# Side-chain swaps in a minibinder against a peptidyl-prolyl cis-trans isomerase

The target is a peptidyl-prolyl cis-trans isomerase: MAKIATIETNKGTLTAELFAGEAPKTVENFEKLANSGFYDGVKFHRVIPDFVVQGGDPQSRDLPEGDRRIGSGGPGWQIPCETKGNPHTHKVGALSMAHAGRDTGGSQFFLVLSESNTRHLNGVHTVYGQVTEGLEILPTIVQNDHMVSVRVADVD

The starting design is a 79-residue minibinder: MASNRSRRLSPEAKEALRELAPEWERMSVAEREARSREVAERFGVLEEVVAVYLLALIGQRRGGPYIEEENLDEALEEV

Backbone model:
């Protein structure tokens, strides 16, 4: 059973395969947040060319742009890193869990724009998905672009 | 071809990079490459090492992606 994320942004729609076998808690957390509408309207509050597109802080939807608190938010809980036994690395279009130290991830995530510029993150951040459609949209995303919706479905 | 450069950042280089990071983050890709090359030349280190270290410094801000200094030093050995 494959899990597929459909990430609709104001720049277009991304489709990503999720690695539920290698990162089950991370994928379950993402699915729960996505399907409850948690990410609806949430911005990519930190976009660094040739590095990452980061989003998933609900404060980015609710606070004015530039508010210093943006980047510190989450869902009110944390999940463990699932890097041990996870063979996935930060390739272009990888979906990876953001955190402020091991086992502190909540809702924030990043999409990889450059494998070479993110290689140092392998084994440190949980790679839990890979964009399979709409990869060309990633470099068009700029800071404060937003997710219209994020939904996860089983596909057999 | 250029002589082999170090994969190791001295404390002085790390301090310079910490000071540069906020400005570097706001630069265009071309400007970031040029400034990283300048620092790499100044301190005798690989440009790729400088760039990755700066990416790690700016990545930690505003909620990640985070990497501990110890783990970053190990990762840079393989750049």
């Amino acid at each position: 059973m494959a899990k597929i994320a459909t990430i609709e942004t104001n720049k277009g729609t991304l489709t990503a395969e999720l690695f539920a076998g290698e990162a089950p808690k991370t994928v379950e957390n993402f699915e729960k947040l996505a399907n409850s509408g948690f990410y609806d309207g949430v911005k990519f509050h930190r976009v660094i060319p040739d590095f990452v597109v980061q989003g998933g802080d609900p404060q980015s939807r609710d606070l004015p742009e530039g508010d210093r608190r943006i980047g510190s938010g989450g869902p009110g809980w944390q999940i463990p890193c699932e890097t041990k036994g996870n063979p996935h690395t930060h390739k272009v279009g990888a979906l990876s869990m953001a955190h402020a130290g091991r086992d502190t991830g909540g809702s924030q995530f990043f999409l990889v724009l450059s494998e070479s510029n993110t290689r140092h993150l392998n084994g440190v951040h949980t790679v839990y998905g890979q964009v399979t459609e709409g990869l060309e949209i990633l470099p068009t995303i700029v800071q404060n672009d937003h997710m219209v919706s994020v939904r996860v479905a089983d596909v057999d | 071809m250029a002589s082999n450069r170090s994969r190791r950042l001295s404390p002085e280089a790390k301090e310079a990079l910490r000071e540069l990071a906020p400005e570097w983050e706001r630069m265009s890709v071309a400007e970031r490459e040029a400034r990283s090359r300048e620092v790499a030349e100044r301190f005798g280190v690989l440009e790729e090492v400088v760039a990755v270290y700066l990416l790690a410094l700016i990545g930690q801000r505003r909620g990640g992606p985070y990497i501990e200094e110890e783990n970053l030093d190990e990762a840079l050995e393989e750049v």

All structures and outcomes here are computed predictions, plausible but not verified by measurement.

## Leu55→Val

Leu55, in the binder's third helix, rests against the target's Phe51 and Asn117. With valine here, the mutant is predicted to be a weaker binder than the starting design.

It has no reliable modelled placement on the target, so there are no new contacts to read. Valine is shorter and branches close to the backbone, and probably cannot reach as far across Phe51. The starting sequence remains the working design.

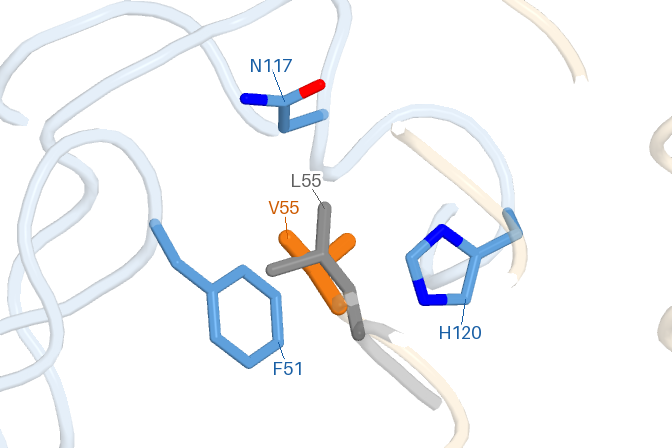
Leu55→Val, with the old side chain in gray, the new one in orange, and the target's Phe51, Asn117 and His120 in blue. The close-ups each come from a single predicted structure, whose polar contacts are dashed; the text goes by what most predictions agree on, which may be fewer bonds.

## Gly63→Lys and Ile67→Leu

Both positions lie in the loop after the binder's third helix. Gly63 shares a backbone hydrogen bond with the target's Gly71, and Ile67 lies against the target's His120 and Val124. Together, the swaps are predicted to leave the binder about as potent as the working design.

The binder does shift, however. Lys63 keeps the Gly71 bond, adds hydrogen bonds to the target's Gln54 and Ser72, and lies along its His99 and Gln108, while Leu67 moves onto its Phe51. Neighbouring loop residues gain contacts too, but the binder's Glu25, Arg32 and Val52 lose their hold. Gains and losses seem to cancel, and neither swap is carried forward.

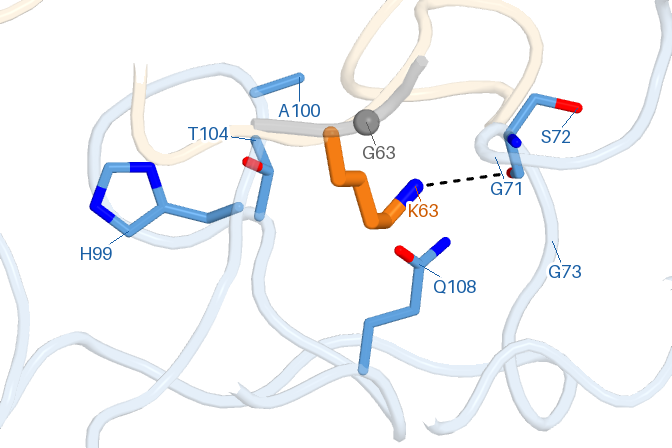
Gly63→Lys, with target residues including Gly71, Ser72, His99 and Gln108.

## Leu72→Lys

Leu72, in the binder's fourth helix, only grazes the target's His120. On computed binding, the lysine mutant falls far short of the working design.

No convincing complex emerges, and so slight a contact hardly explains that. Leucine may help seat its helix against the rest of the binder, a job that would suit a charged side chain poorly.

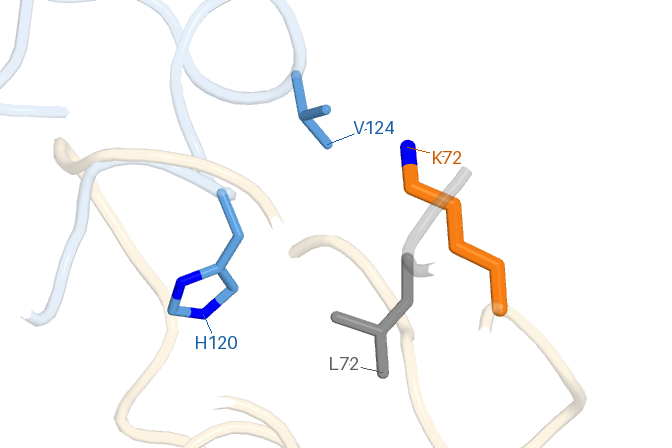
Leu72→Lys, superposed on the working design's pose, near the target's His120 and Val124.

## Val29→Asn

Val29, in the binder's second helix, leans on Pro49 and Asp50 in a target loop. In a word, the prediction for asparagine against the working design is "worse".

The mutant's position on the target is uncertain. A proline ring offers a nonpolar surface, and an amide laid against it would probably give up water without finding a replacement partner.

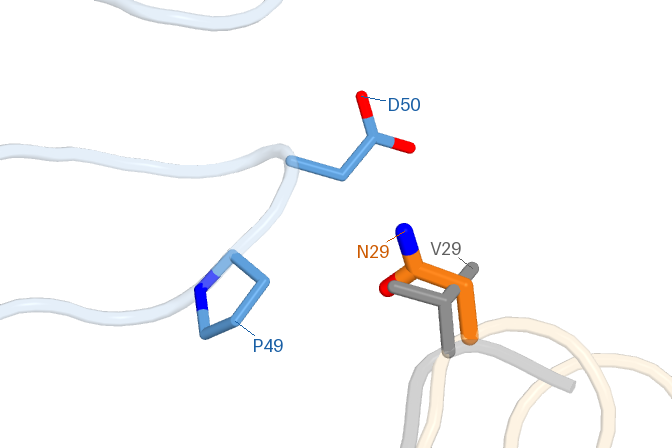
Val29→Asn beside the target's Pro49 and Asp50.

## Arg32→Ala

A turn further along that helix, the binder's Arg32 donates a hydrogen bond to the backbone of the target's Pro49. With alanine in place, the binder is expected to hold the target less well than the working design does.

The modelled complex is too uncertain to interpret, but a methyl group can neither span the gap nor donate the bond, which is the likely cost.

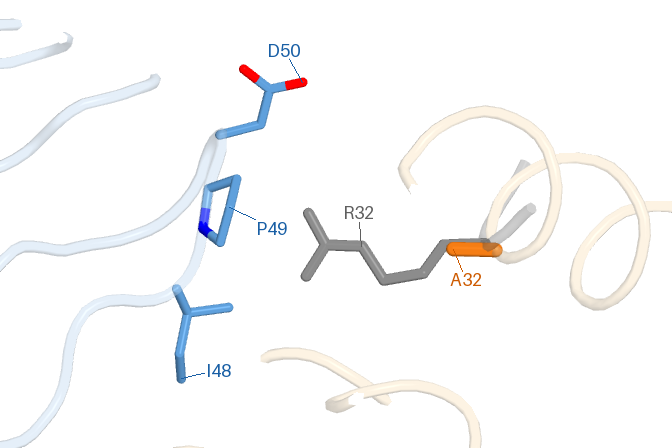
Arg32→Ala, overlaid on the working design's pose, with the target's Ile48, Pro49 and Asp50.

## Val52→Gln

The binder's Val52, in the third helix, sits against the target's His120. As a variant of the working design, the glutamine mutant is a weaker predicted binder.

It settles into no clear binding mode. I suspect that a compact nonpolar group fits against the histidine more easily than a long, flexible amide.

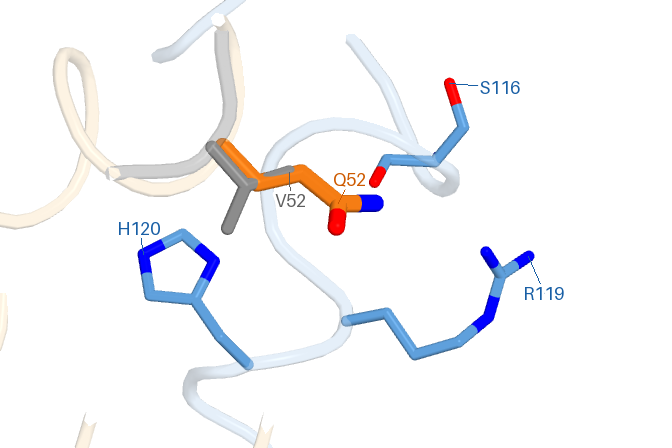
Val52→Gln, placed on the working design's pose, near the target's Ser116, Arg119 and His120.

## Gly59→Glu

Gly59, also in the binder's third helix, just brushes the target's Arg46 and Phe51. Glutamate is predicted to render the binder far less potent than the working design.

One might imagine a salt bridge to Arg46, but there is no dependable pose to support it. Glycine probably lets the helix approach the target closely, leaving little room for a side chain.

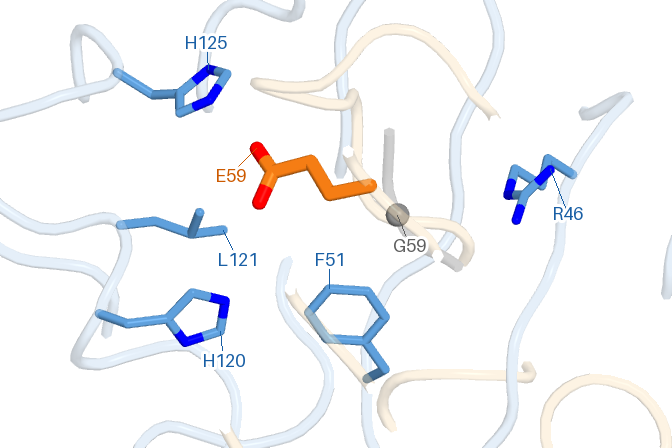
Gly59→Glu, superposed on the working design's pose, with target residues including Arg46, Phe51 and Leu121.

## Pro65→Tyr

Pro65, in the binder's loop, nestles among the target's Phe51, Phe110, Leu121 and His125. Assessed computationally, the tyrosine mutant underperforms the working design by a wide margin.

Its placement is unresolved. This pocket is largely hydrophobic, and a long, rigid ring tipped with a hydroxyl may be more than it can accommodate.

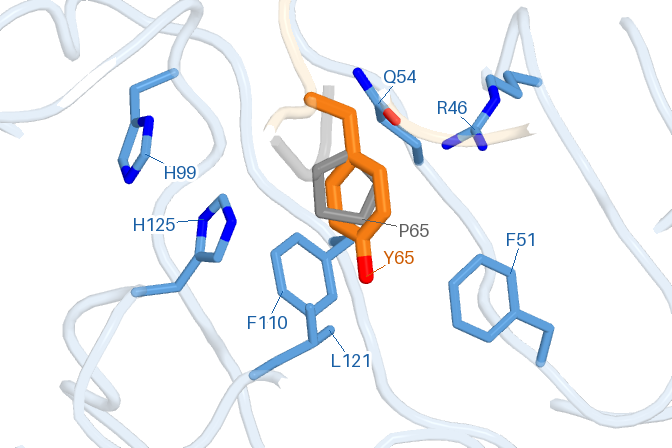
Pro65→Tyr among target residues including Phe51, Phe110, Leu121 and His125.

## Arg32→Glu

This swap reverses the charge of the binder's Arg32, which bonds to the backbone of the target's Pro49. Set against the working design, the predicted result comes down to one word: worse.

No trustworthy pose is found. Like alanine, glutamate cannot donate a hydrogen bond to a carbonyl, so the missing bond could explain both mutants. Repulsion from the target's nearby Asp50 may also contribute.

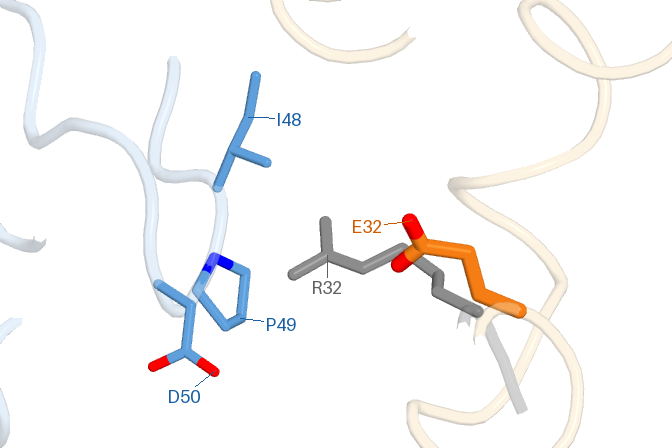
Arg32→Glu, overlaid on the working design's pose, beside the target's Ile48, Pro49 and Asp50.

## Pro65→Leu

Here leucine replaces the binder's Pro65 in the pocket formed by the target's Phe51, Phe110, Leu121 and His125. With it in place, the binder is expected to bind far better than the working design.

Leu65 stays against Phe51 and Phe110 and now reaches the target's Val52. The binder's Gly64 gains a backbone hydrogen bond with the target's His99, while its Arg62 loses a bond to the target's Ile70. Leucine probably fills the pocket more deeply than proline and adapts to it more readily than tyrosine. Removing the proline ring may also let the adjacent backbone settle. This mutant becomes the working design.

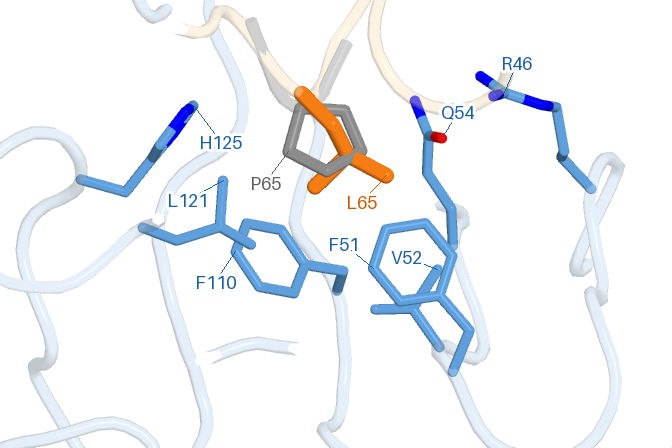
Pro65→Leu among target residues including Phe51, Val52 and Phe110.

## Val29→Glu and Gly59→Asn

In the new working design, the binder's Val29 touches the target's Pro49, and the backbone of its Gly59 hydrogen-bonds to the target's Arg46. The double mutant is predicted to be a much weaker binder than that design.

There is no credible pose, and the two effects cannot be separated. Glutamate brings a negative charge near the target's Asp50, while asparagine may crowd a tight approach. Both readings fit the earlier swaps at these positions.

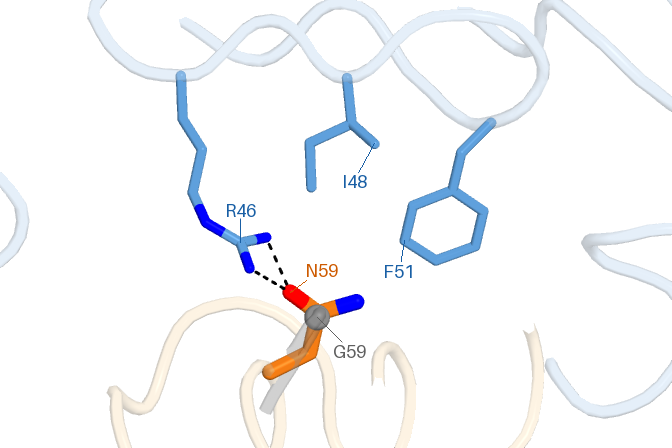
Gly59→Asn beside the target's Arg46, Ile48 and Phe51.

## Leu55→Ser

The binder's Leu55 still covers the target's Phe51 and Asn117. By prediction, serine leaves the binder much less potent than the working design.

The complex is poorly defined. As with valine, a short side chain probably leaves Phe51 uncovered, and serine offers almost no nonpolar surface.

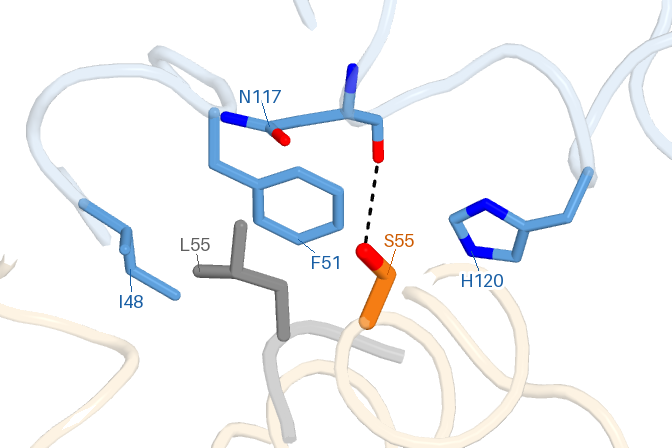
Leu55→Ser with the target's Ile48, Phe51, Asn117 and His120.

## Gly64→Val and Tyr66→His

These binder residues flank Leu65. Gly64 pairs backbone to backbone with the target's His99, while Tyr66 lies across the target's His99, Ala100 and Gly101 and bonds through its own backbone to the target's His125. In the computed comparison, the mutant trails far behind the working design.

It cannot be placed with confidence. Valine may resist a backbone conformation that glycine adopts easily, and histidine covers less surface than tyrosine. Either or both could be responsible.

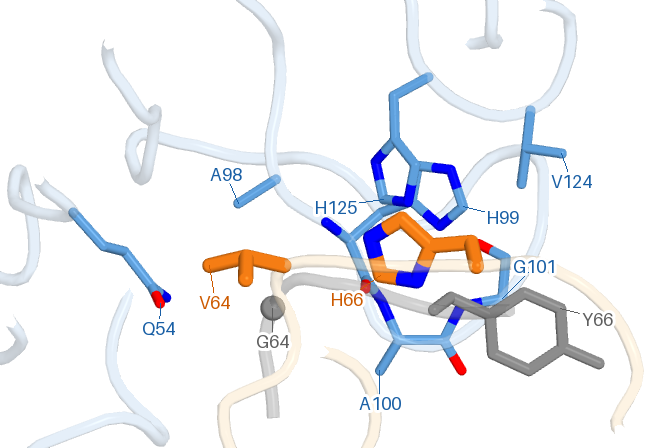
Gly64→Val and Tyr66→His, superposed on the working design's pose, with target residues including His99, Ala100, Gly101 and His125.

## Tyr66→Arg

This swap changes only the binder's Tyr66, which spans the target's loop from His99 to Gly101. Summed up briefly, the prediction relative to the working design is "far worse".

No firm binding mode appears. That stretch of small residues and backbone plausibly favors a broad aromatic face over a flexible, charged chain.

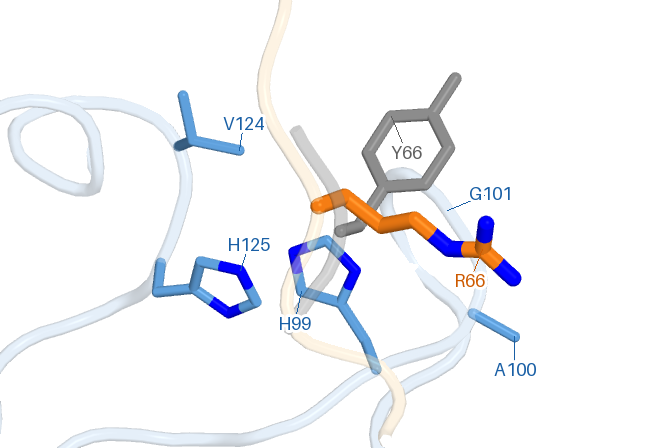
Tyr66→Arg near the target's His99, Ala100, Gly101, Val124 and His125.

## Ile67→Gln

The binder's loop residue Ile67 now makes only glancing contact with the target's His120. With glutamine there, expected binding is far poorer than for the working design.

The pose is uncertain, and the old contact does not account for so large a loss. A hydrophobic side chain here may brace the loop, which would fit the tolerance of leucine in the earlier double mutant.

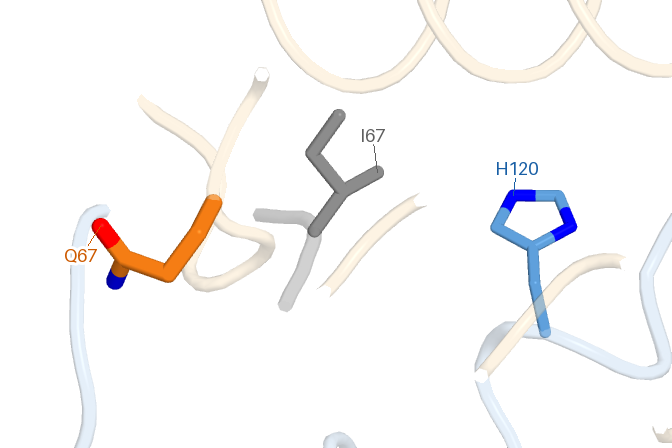
Ile67→Gln, overlaid on the working design's pose, beside the target's His120.

## Gly63→Tyr

In the working design, the backbone of the binder's Gly63 hydrogen-bonds to the target's Arg46. The tyrosine variant of that design is modelled as a far weaker binder.

Tyr63 nevertheless lies against the target's Ala98, His99, Ala100 and Gln108 and hydrogen-bonds to the backbone of its Thr104 and Gly106. The residue's own backbone bonds to the target's Gln54 instead of Arg46. These contacts do not explain the loss. Fitting the ring might strain the loop or bury polar groups at a cost that the more flexible lysine avoided, though that swap had a different background.

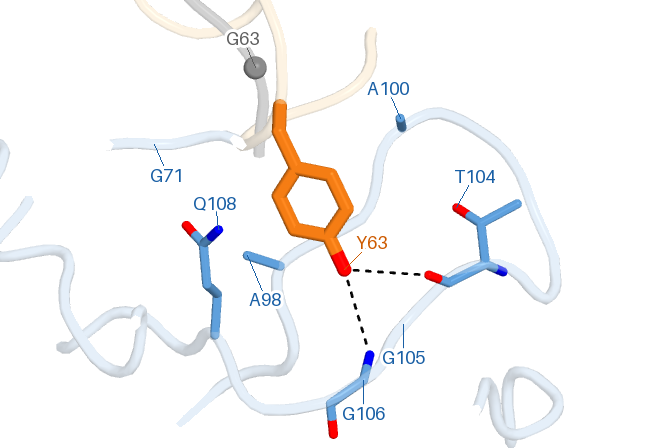
Gly63→Tyr among target residues including Ala98, Ala100, Thr104, Gly106 and Gln108.

## Ala75→Leu

Ala75, in the binder's fourth helix, fits against Arg119 and His120 in a target helix. Leucine is predicted to make the binder far less potent than the working design.

Leu75 keeps the His120 contact but loses Arg119, and the binder's Asn71 comes away from the target's Val124. The larger side chain probably props the fourth helix off the surface.

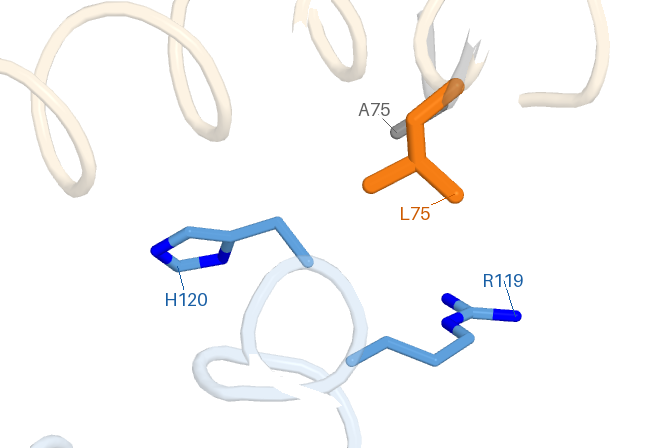
Ala75→Leu, with the working design superposed on the mutant's pose, beside the target's Arg119 and His120.

## Ala51→Lys and Leu55→Tyr

Both positions are in the binder's third helix, where Ala51 has no consistent target contact and Leu55 rests on the target's Phe51 and Asn117. On predicted binding, this mutant outperforms the working design.

Tyr55 preserves both contacts and adds a hydrogen bond to Asn117, which Lys51 only skims. The binder's Tyr66 gains a backbone bond with the target's His99, and its Val29 regains the target's Asp50, although its Glu33 now sits near that like charge. Tyrosine seems well suited to an aromatic residue with an amide beside it, but neither swap is tested alone, so the gain belongs to the pair. Both are carried forward.

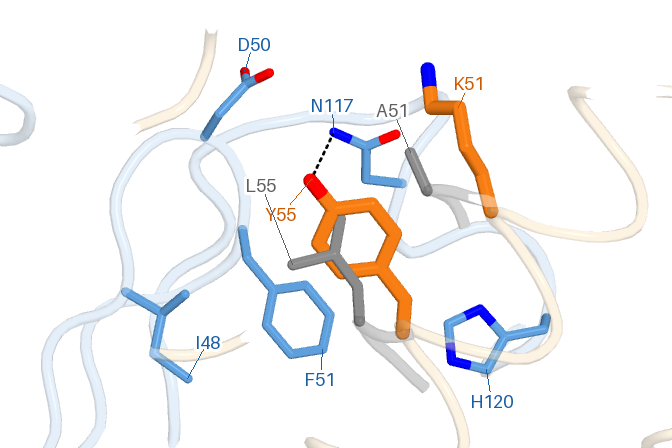
Ala51→Lys and Leu55→Tyr with target residues including Asp50, Phe51 and Asn117.

## What this target wants from a binder

The best design overall combines Ala51→Lys, Leu55→Tyr and Pro65→Leu. Its interface is confidently modelled, and it is predicted to bind far better than the starting design.

Its sequence is: MASNRSRRLSPEAKEALRELAPEWERMSVAEREARSREVAERFGVLEEVVKVYLYALIGQRRGGLYIEEENLDEALEEV

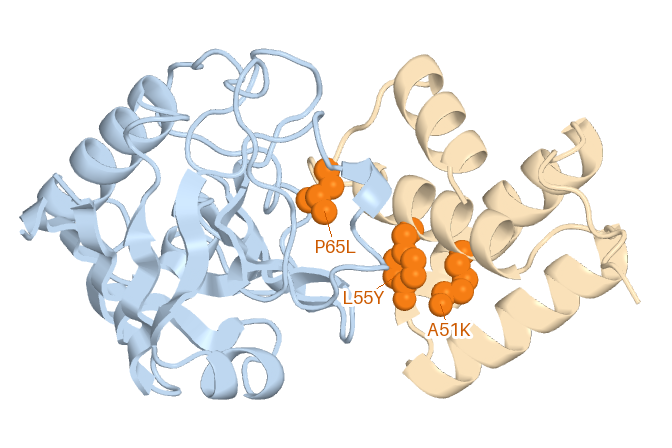
The whole final complex, with the target in pale blue, the binder in pale orange, and side chains that differ from the start as orange spheres.

The predictions favor a binder loop that places leucine at position 65 in the pocket lined by the target's Phe51, Val52, Phe110 and Leu121. Around it, they favor glycine at 64 pairing with the backbone of the target's His99, tyrosine at 66 covering His99 to Gly101, and an aliphatic residue at 67.

On the binder's helices, position 55 appears to need a large side chain over the target's Phe51, with tyrosine, accompanied by Lys51, faring best. Compact nonpolar residues are favored at 29, against the target's Pro49, and at 52 and 75, against its His120. Arginine at 32 supplies a hydrogen bond to the Pro49 backbone. The binder's Glu25 and Glu48 form modelled salt bridges with the target's Arg46 and Arg119, respectively, though no swap tests them.

The predictions argue against tyrosine at binder positions 63 and 65, added bulk at 59 and 75, short side chains at 55, and polar replacements at 29 and 52. They also favor keeping 67 and 72 hydrophobic: a residue that makes little contact with the target may still hold the binding surface in shape.